Scientist: A phenylalanine, with acidic residues nearby, stands out in this mostly helical site on YfcL, an uncharacterized Escherichia coli protein.

The target sequence is: MIAEFESRILALIDGMVDHASDDELFASGYLRGHLTLAIAELESGDDHSAQAVHTTVSQSLEKAIGAGELSPRDQALVTDMWENLFQQASQQ

The starting minibinder, 68 residues long, is: SAYFQEFRDLIIKLVRLVQALKKGEPAKEEFEEIYEEVKKLLEKPEMKSEPLQNSFNWVKELFIEAIN

Co-folded model of the target and the binder:
Amino acid sequence: MIAEFESRILALIDGMVDHASDDELFASGYLRGHLTLAIAELESGDDHSAQAVHTTVSQSLEKAIGAGELSPRDQALVTDMWENLFQQASQQ
Amino acid sequence: SAYFQEFRDLIIKLVRLVQALKKGEPAKEEFEEIYEEVKKLLEKPEMKSEPLQNSFNWVKELFIEAIN
Repeated sequence: MIAEFESRILALIDGMVDHASDDELFASGYLRGHLTLAIAELESGDDHSAQAVHTTVSQSLEKAIGAGELSPRDQALVTDMWENLFQQASQQ
Repeated sequence: SAYFQEFRDLIIKLVRLVQALKKGEPAKEEFEEIYEEVKKLLEKPEMKSEPLQNSFNWVKELFIEAIN
């Protein structure tokens, strides 16, 4: 379940790379780093649902944003891309 | 911070160099030079972050795939 969901997100990211803008390349690579951490954390626990992935990744991003890591524009870029990837991966 | 903007710019360059390598363009030496710049950048205390390191590791994986 969790590995299949991760694979769908990664396939969506891989599919955009050839046509991606610089902003999209950065945002997708940045999100991939957070996804990797979230999956590792969730594998050690009991909740392997798609909702747990969404919550864990979103909390990881909020921590990075709270630390001042992203410009306001990049915060919106990354947040919007994450929600779109999650929704698409959830549909199949 | 100025370090994060530098990280952003360098990661984009690394991915573009991987794309160039996949097209057969000579980019290996430039990739390796910029890769070392990012490695040093991530050693700074304010840039120590597991998600950032994971993104950097992913770019290395792309490079290895492109040259094989």

How do they meet?

Colleague: Binder helix 1 lies against that phenylalanine, the target's F26, while helix 3 runs along target residues G29 to L37. Every structure and binding outcome here is computed, and none comes from an experiment.

Scientist: The first step is R8→N in helix 1. The arginine rests on target F26 and forms salt bridges with D23 and D74. What happens?

Colleague: Predicted binding is far weaker, so the starting design remains the incumbent, our best so far. N8 still touches target F26, but both bridges vanish. A short, neutral amide probably cannot replace a long, positive side chain between two carboxylates.

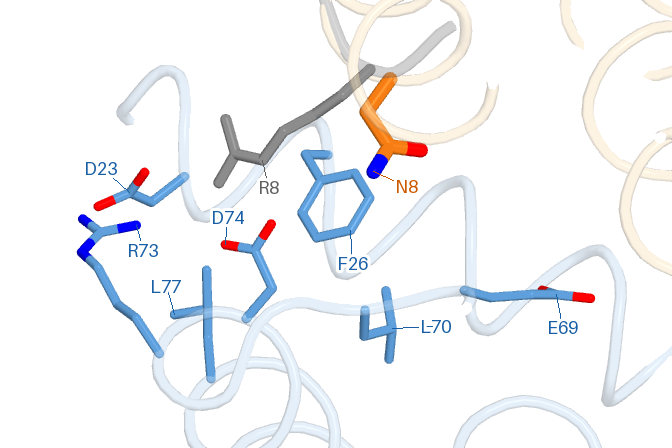
R8→N near target D23, F26 and D74, with the old side chain gray, the new one orange and target residues blue. These views use one predicted model apiece and draw its polar contacts as dashes; the text follows the consensus of the predictions, so the two can differ.

Scientist: What about F4→Y/S55→Q? Binder F4 contacts target F26, Y30, E69 and L70, while S55, in helix 3, hydrogen-bonds to the target backbone at G29 and G33.

Colleague: The pair is expected to enhance affinity slightly, and both swaps are kept. Y4 loses target Y30, but Q55 lies against Y30 and G29 and bonds to the backbone of F26. Glutamine's reach may help, though neither swap is tested alone.

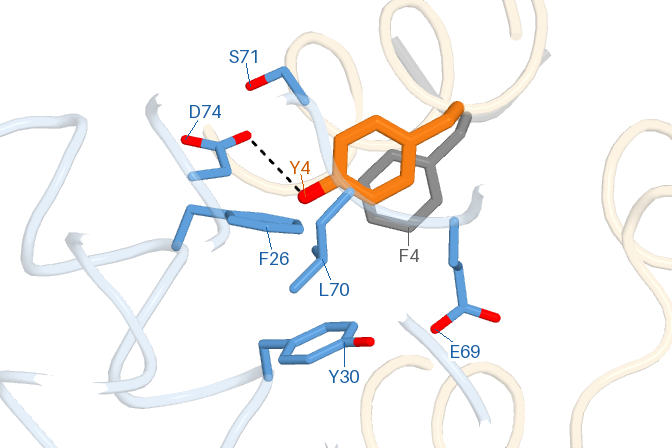
F4→Y beside target F26, Y30, E69 and L70.

Scientist: Next is Q19→K/K48→N. Q19 in helix 1 only grazes target V17 and L25, and the binder's loop residue K48 has no lasting target contact.

Colleague: Predicted binding is about the same, so the incumbent stays. K19 bonds to the backbone of target V17 and touches D18, while binder V15 and R16 lose contact with target L25. The gains and losses may cancel.

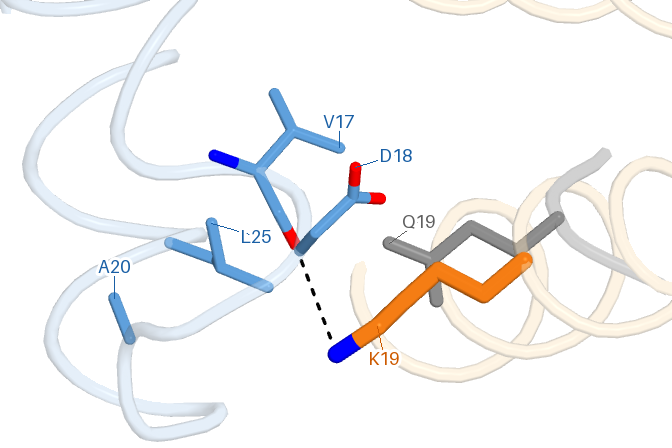
Q19→K with target V17, D18 and L25.

Scientist: And I11→L, where the helix 1 isoleucine leans on target F26?

Colleague: Expected affinity hardly moves, and I11 stays. Leucine meets the same ring, suggesting that either hydrophobic shape serves.

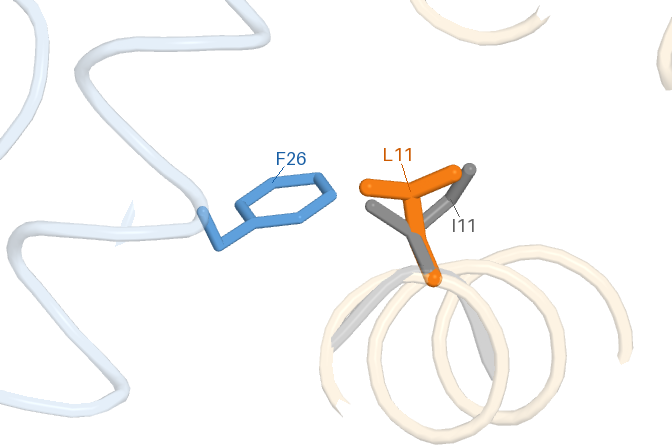
I11→L next to target F26.

Scientist: V15→F/W58→Y alters both contact helices. Binder V15 touches target L25, and binder W58 covers target G29 and R32. How does it fare?

Colleague: Predicted binding is stronger, making this the incumbent. F15 still meets target L25, while Y58 keeps R32 and loses G29. The contacts don't explain the gain, and neither swap can take sole credit.

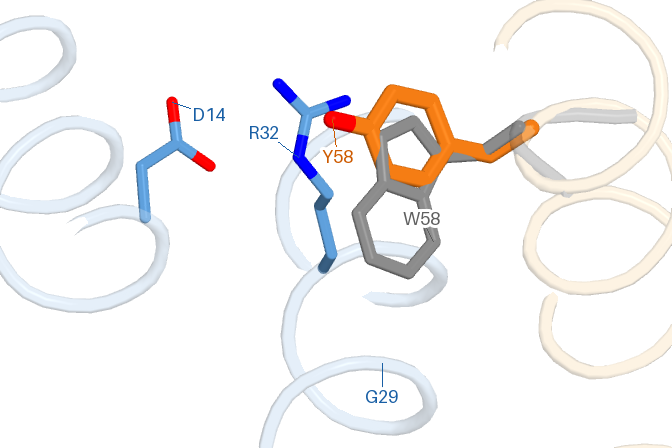
W58→Y among target D14, G29 and R32.

Scientist: Then comes F7→Y/N54→Y. F7 in helix 1 touches target F26. N54 in helix 3 sits against target G33 and T36, bonding to the glycine's backbone.

Colleague: There is little change in predicted binding, and neither swap is kept. Y7 stays on target F26, and Y54 gives up the hydrogen bond while extending to target L37. Extra packing may offset the lost bond.

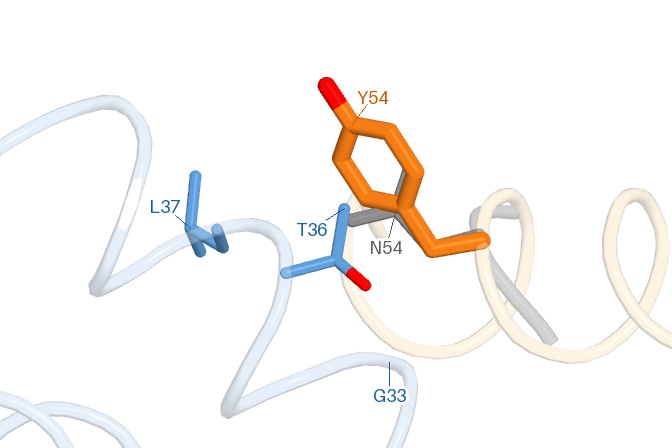
N54→Y alongside target G33, T36 and L37.

Scientist: What does R16→L do? This helix 1 arginine forms a salt bridge with target D22, bonds to the backbone of A20 and touches L25.

Colleague: It is expected to enhance affinity, and it joins the incumbent. L16 retains only target L25. Elsewhere, binder K22 gains a salt bridge with target D18 and binder L62 reaches target V17, although hydrogen bonds from binder Y4 and S49 disappear. Leucine may suit its nonpolar neighbor and let this end settle differently, while arginine's polar contacts may barely repay the cost of shedding water.

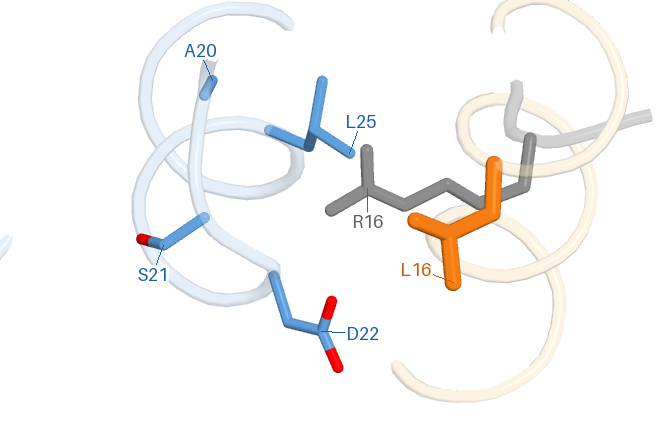
R16→L near target A20, D22 and L25.

Scientist: How about E50→W in helix 3? The glutamate rests against target L37.

Colleague: Predicted binding is much weaker, so E50 stays. The binder shifts on the target, with W50 touching and hydrogen-bonding to target E69 instead. Binder Y4 loses E69, and binder Q19 loses its bond to target V17. The bulky ring seems to push the interface into a poorer arrangement.

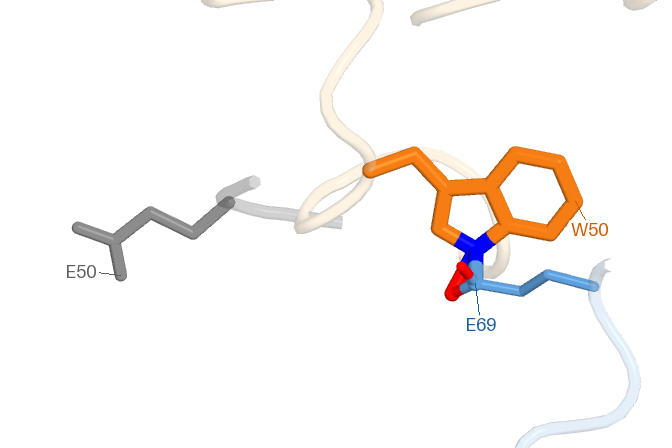
E50→W by target E69, with the old binder overlaid on the new pose.

Scientist: Now take Q19→K/Y58→Q. In the incumbent, Q19 bonds to the backbone of target V17. Y58 lies against target D14, G29 and R32, with a hydrogen bond to D14.

Colleague: That is expected to reduce affinity sharply, and it is dropped. K19 preserves the backbone bond, but Q58 holds only target R32, and the contacts made by binder K22 and L62 go too. Since the earlier step containing Q19→K changes little, losing the aromatic ring is the likelier cause, though it isn't isolated.

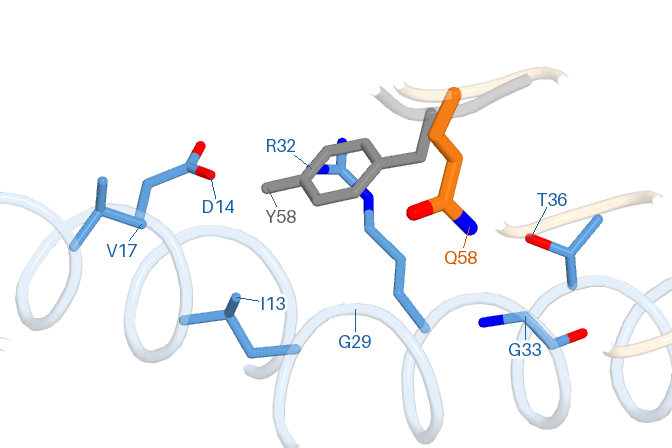
Y58→Q amid target D14, V17, G29 and R32.

Scientist: What of I12→K/F15→N, both in helix 1? I12 contacts target D22 and F26, and F15 contacts target L25.

Colleague: Modelled affinity is roughly level, so the incumbent stands. K12 keeps both neighbors and adds a salt bridge with target D23, whereas N15 merely brushes L25 and F26. The new charge pair may compensate for reduced packing and the loss of the polar contacts from binder Q19 and K22.

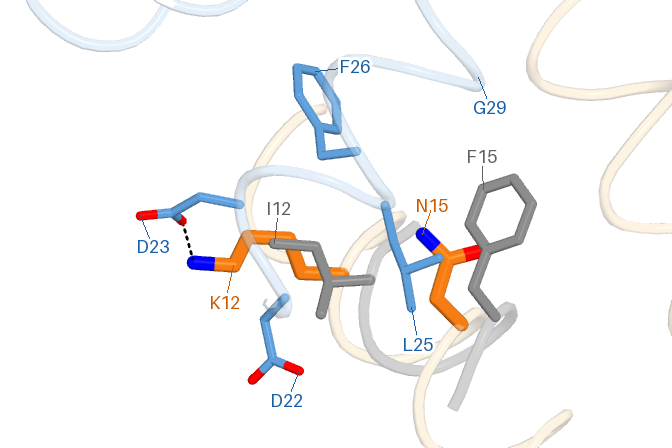
I12→K/F15→N with target D22, D23, L25 and F26.

Scientist: And Q19→K/P51→S? Q19 has that bond to target V17, and P51 in helix 3 sits on target H34 and L37.

Colleague: The pair leaves predicted binding essentially unchanged and isn't adopted. K19 touches target D18 instead, while S51 hydrogen-bonds to target H34 and loses L37. It looks like an even trade.

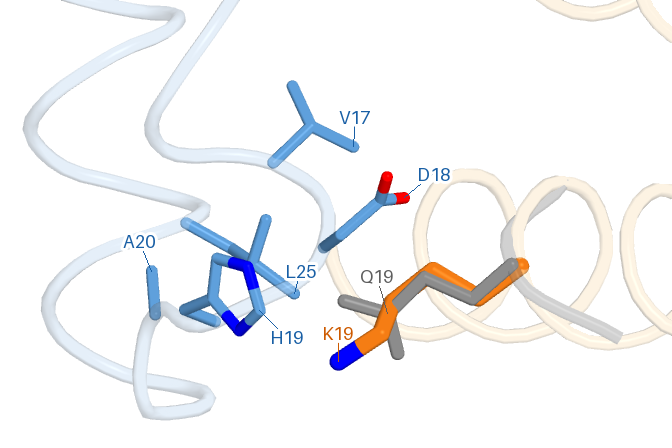
Q19→K beside target V17, D18 and H19.

Scientist: Does P51→A alone matter, given the proline's contacts with target H34 and L37?

Colleague: Hardly, by predicted affinity, so proline stays. A51 touches only target H34, and binder Q19 gains a bond to the backbone of target A20. The proline ring appears dispensable.

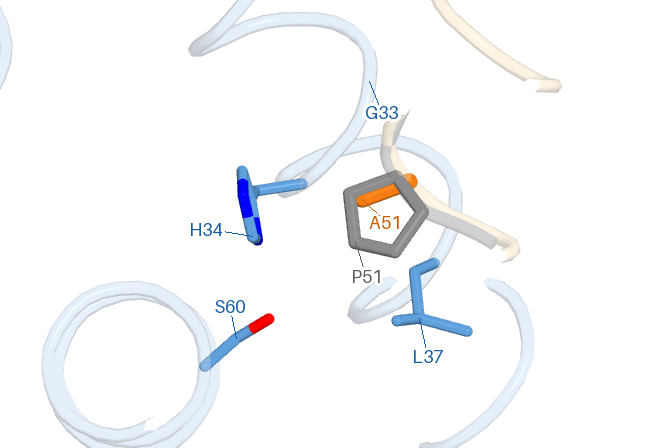
P51→A near target G33, H34 and L37.

Scientist: Consider Y4→F/Y58→W, restoring two starting residues. Y4 now touches only target E69, while Y58 engages target D14, G29 and R32.

Colleague: Computed binding is comparable, and the tyrosines remain. F4 meets target G68 and E69. W58 loses target D14 but covers V17, G29 and R32. This suggests that a broad aromatic face matters more at binder position 58 than the hydrogen bond does.

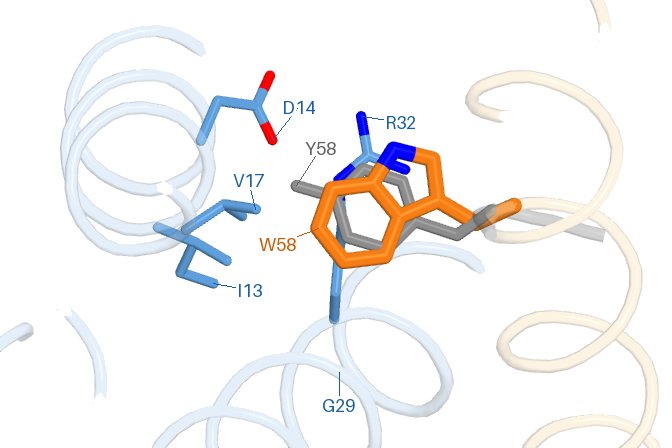
Y58→W among target D14, V17, G29 and R32.

Scientist: What about P51→T, putting a branched side chain where proline meets target H34 and L37?

Colleague: No appreciable change in affinity is expected, and the incumbent holds. T51 keeps both contacts and adds target G33. The position seems to accept various small residues.

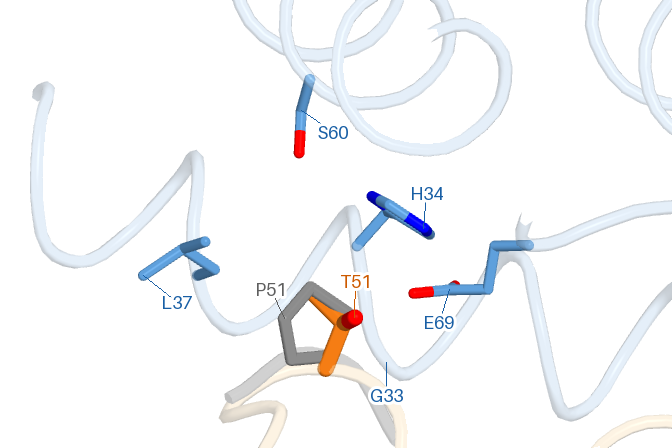
P51→T against target G33, H34 and L37.

Scientist: Which design comes out best overall?

Colleague: The one carrying F4→Y/V15→F/R16→L/S55→Q/W58→Y. Its predicted binding is far stronger than the starting design's, and its interface is modelled with confidence.

Its sequence is: SAYYQEFRDLIIKLFLLVQALKKGEPAKEEFEEIYEEVKKLLEKPEMKSEPLQNQFNYVKELFIEAIN

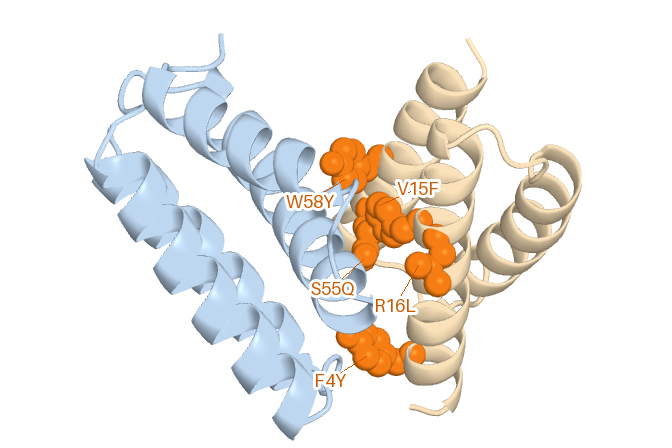
The whole final complex, with the target pale blue, the binder pale orange and side chains that differ from the start as orange spheres.

Scientist: So what does this target want from a binder?

Colleague: On helix 1, the predictions favor arginine at position 8, bridging target D23 and D74, with binder positions 7, 11 and 12 supplying nonpolar surface around target F26. Leucine is preferred to arginine at 16, beside target L25. Binder F15 also sits there, though its own contribution is uncertain.

On helix 3, they favor an aromatic residue at 58, over target G29 and R32. Binder Q55, together with Y4 in helix 1, gives a slight predicted benefit, and position 51 tolerates several small side chains. They argue against asparagine at 8, a bulky tryptophan at 50 and, probably, trading the ring at 58 for a flexible polar side chain.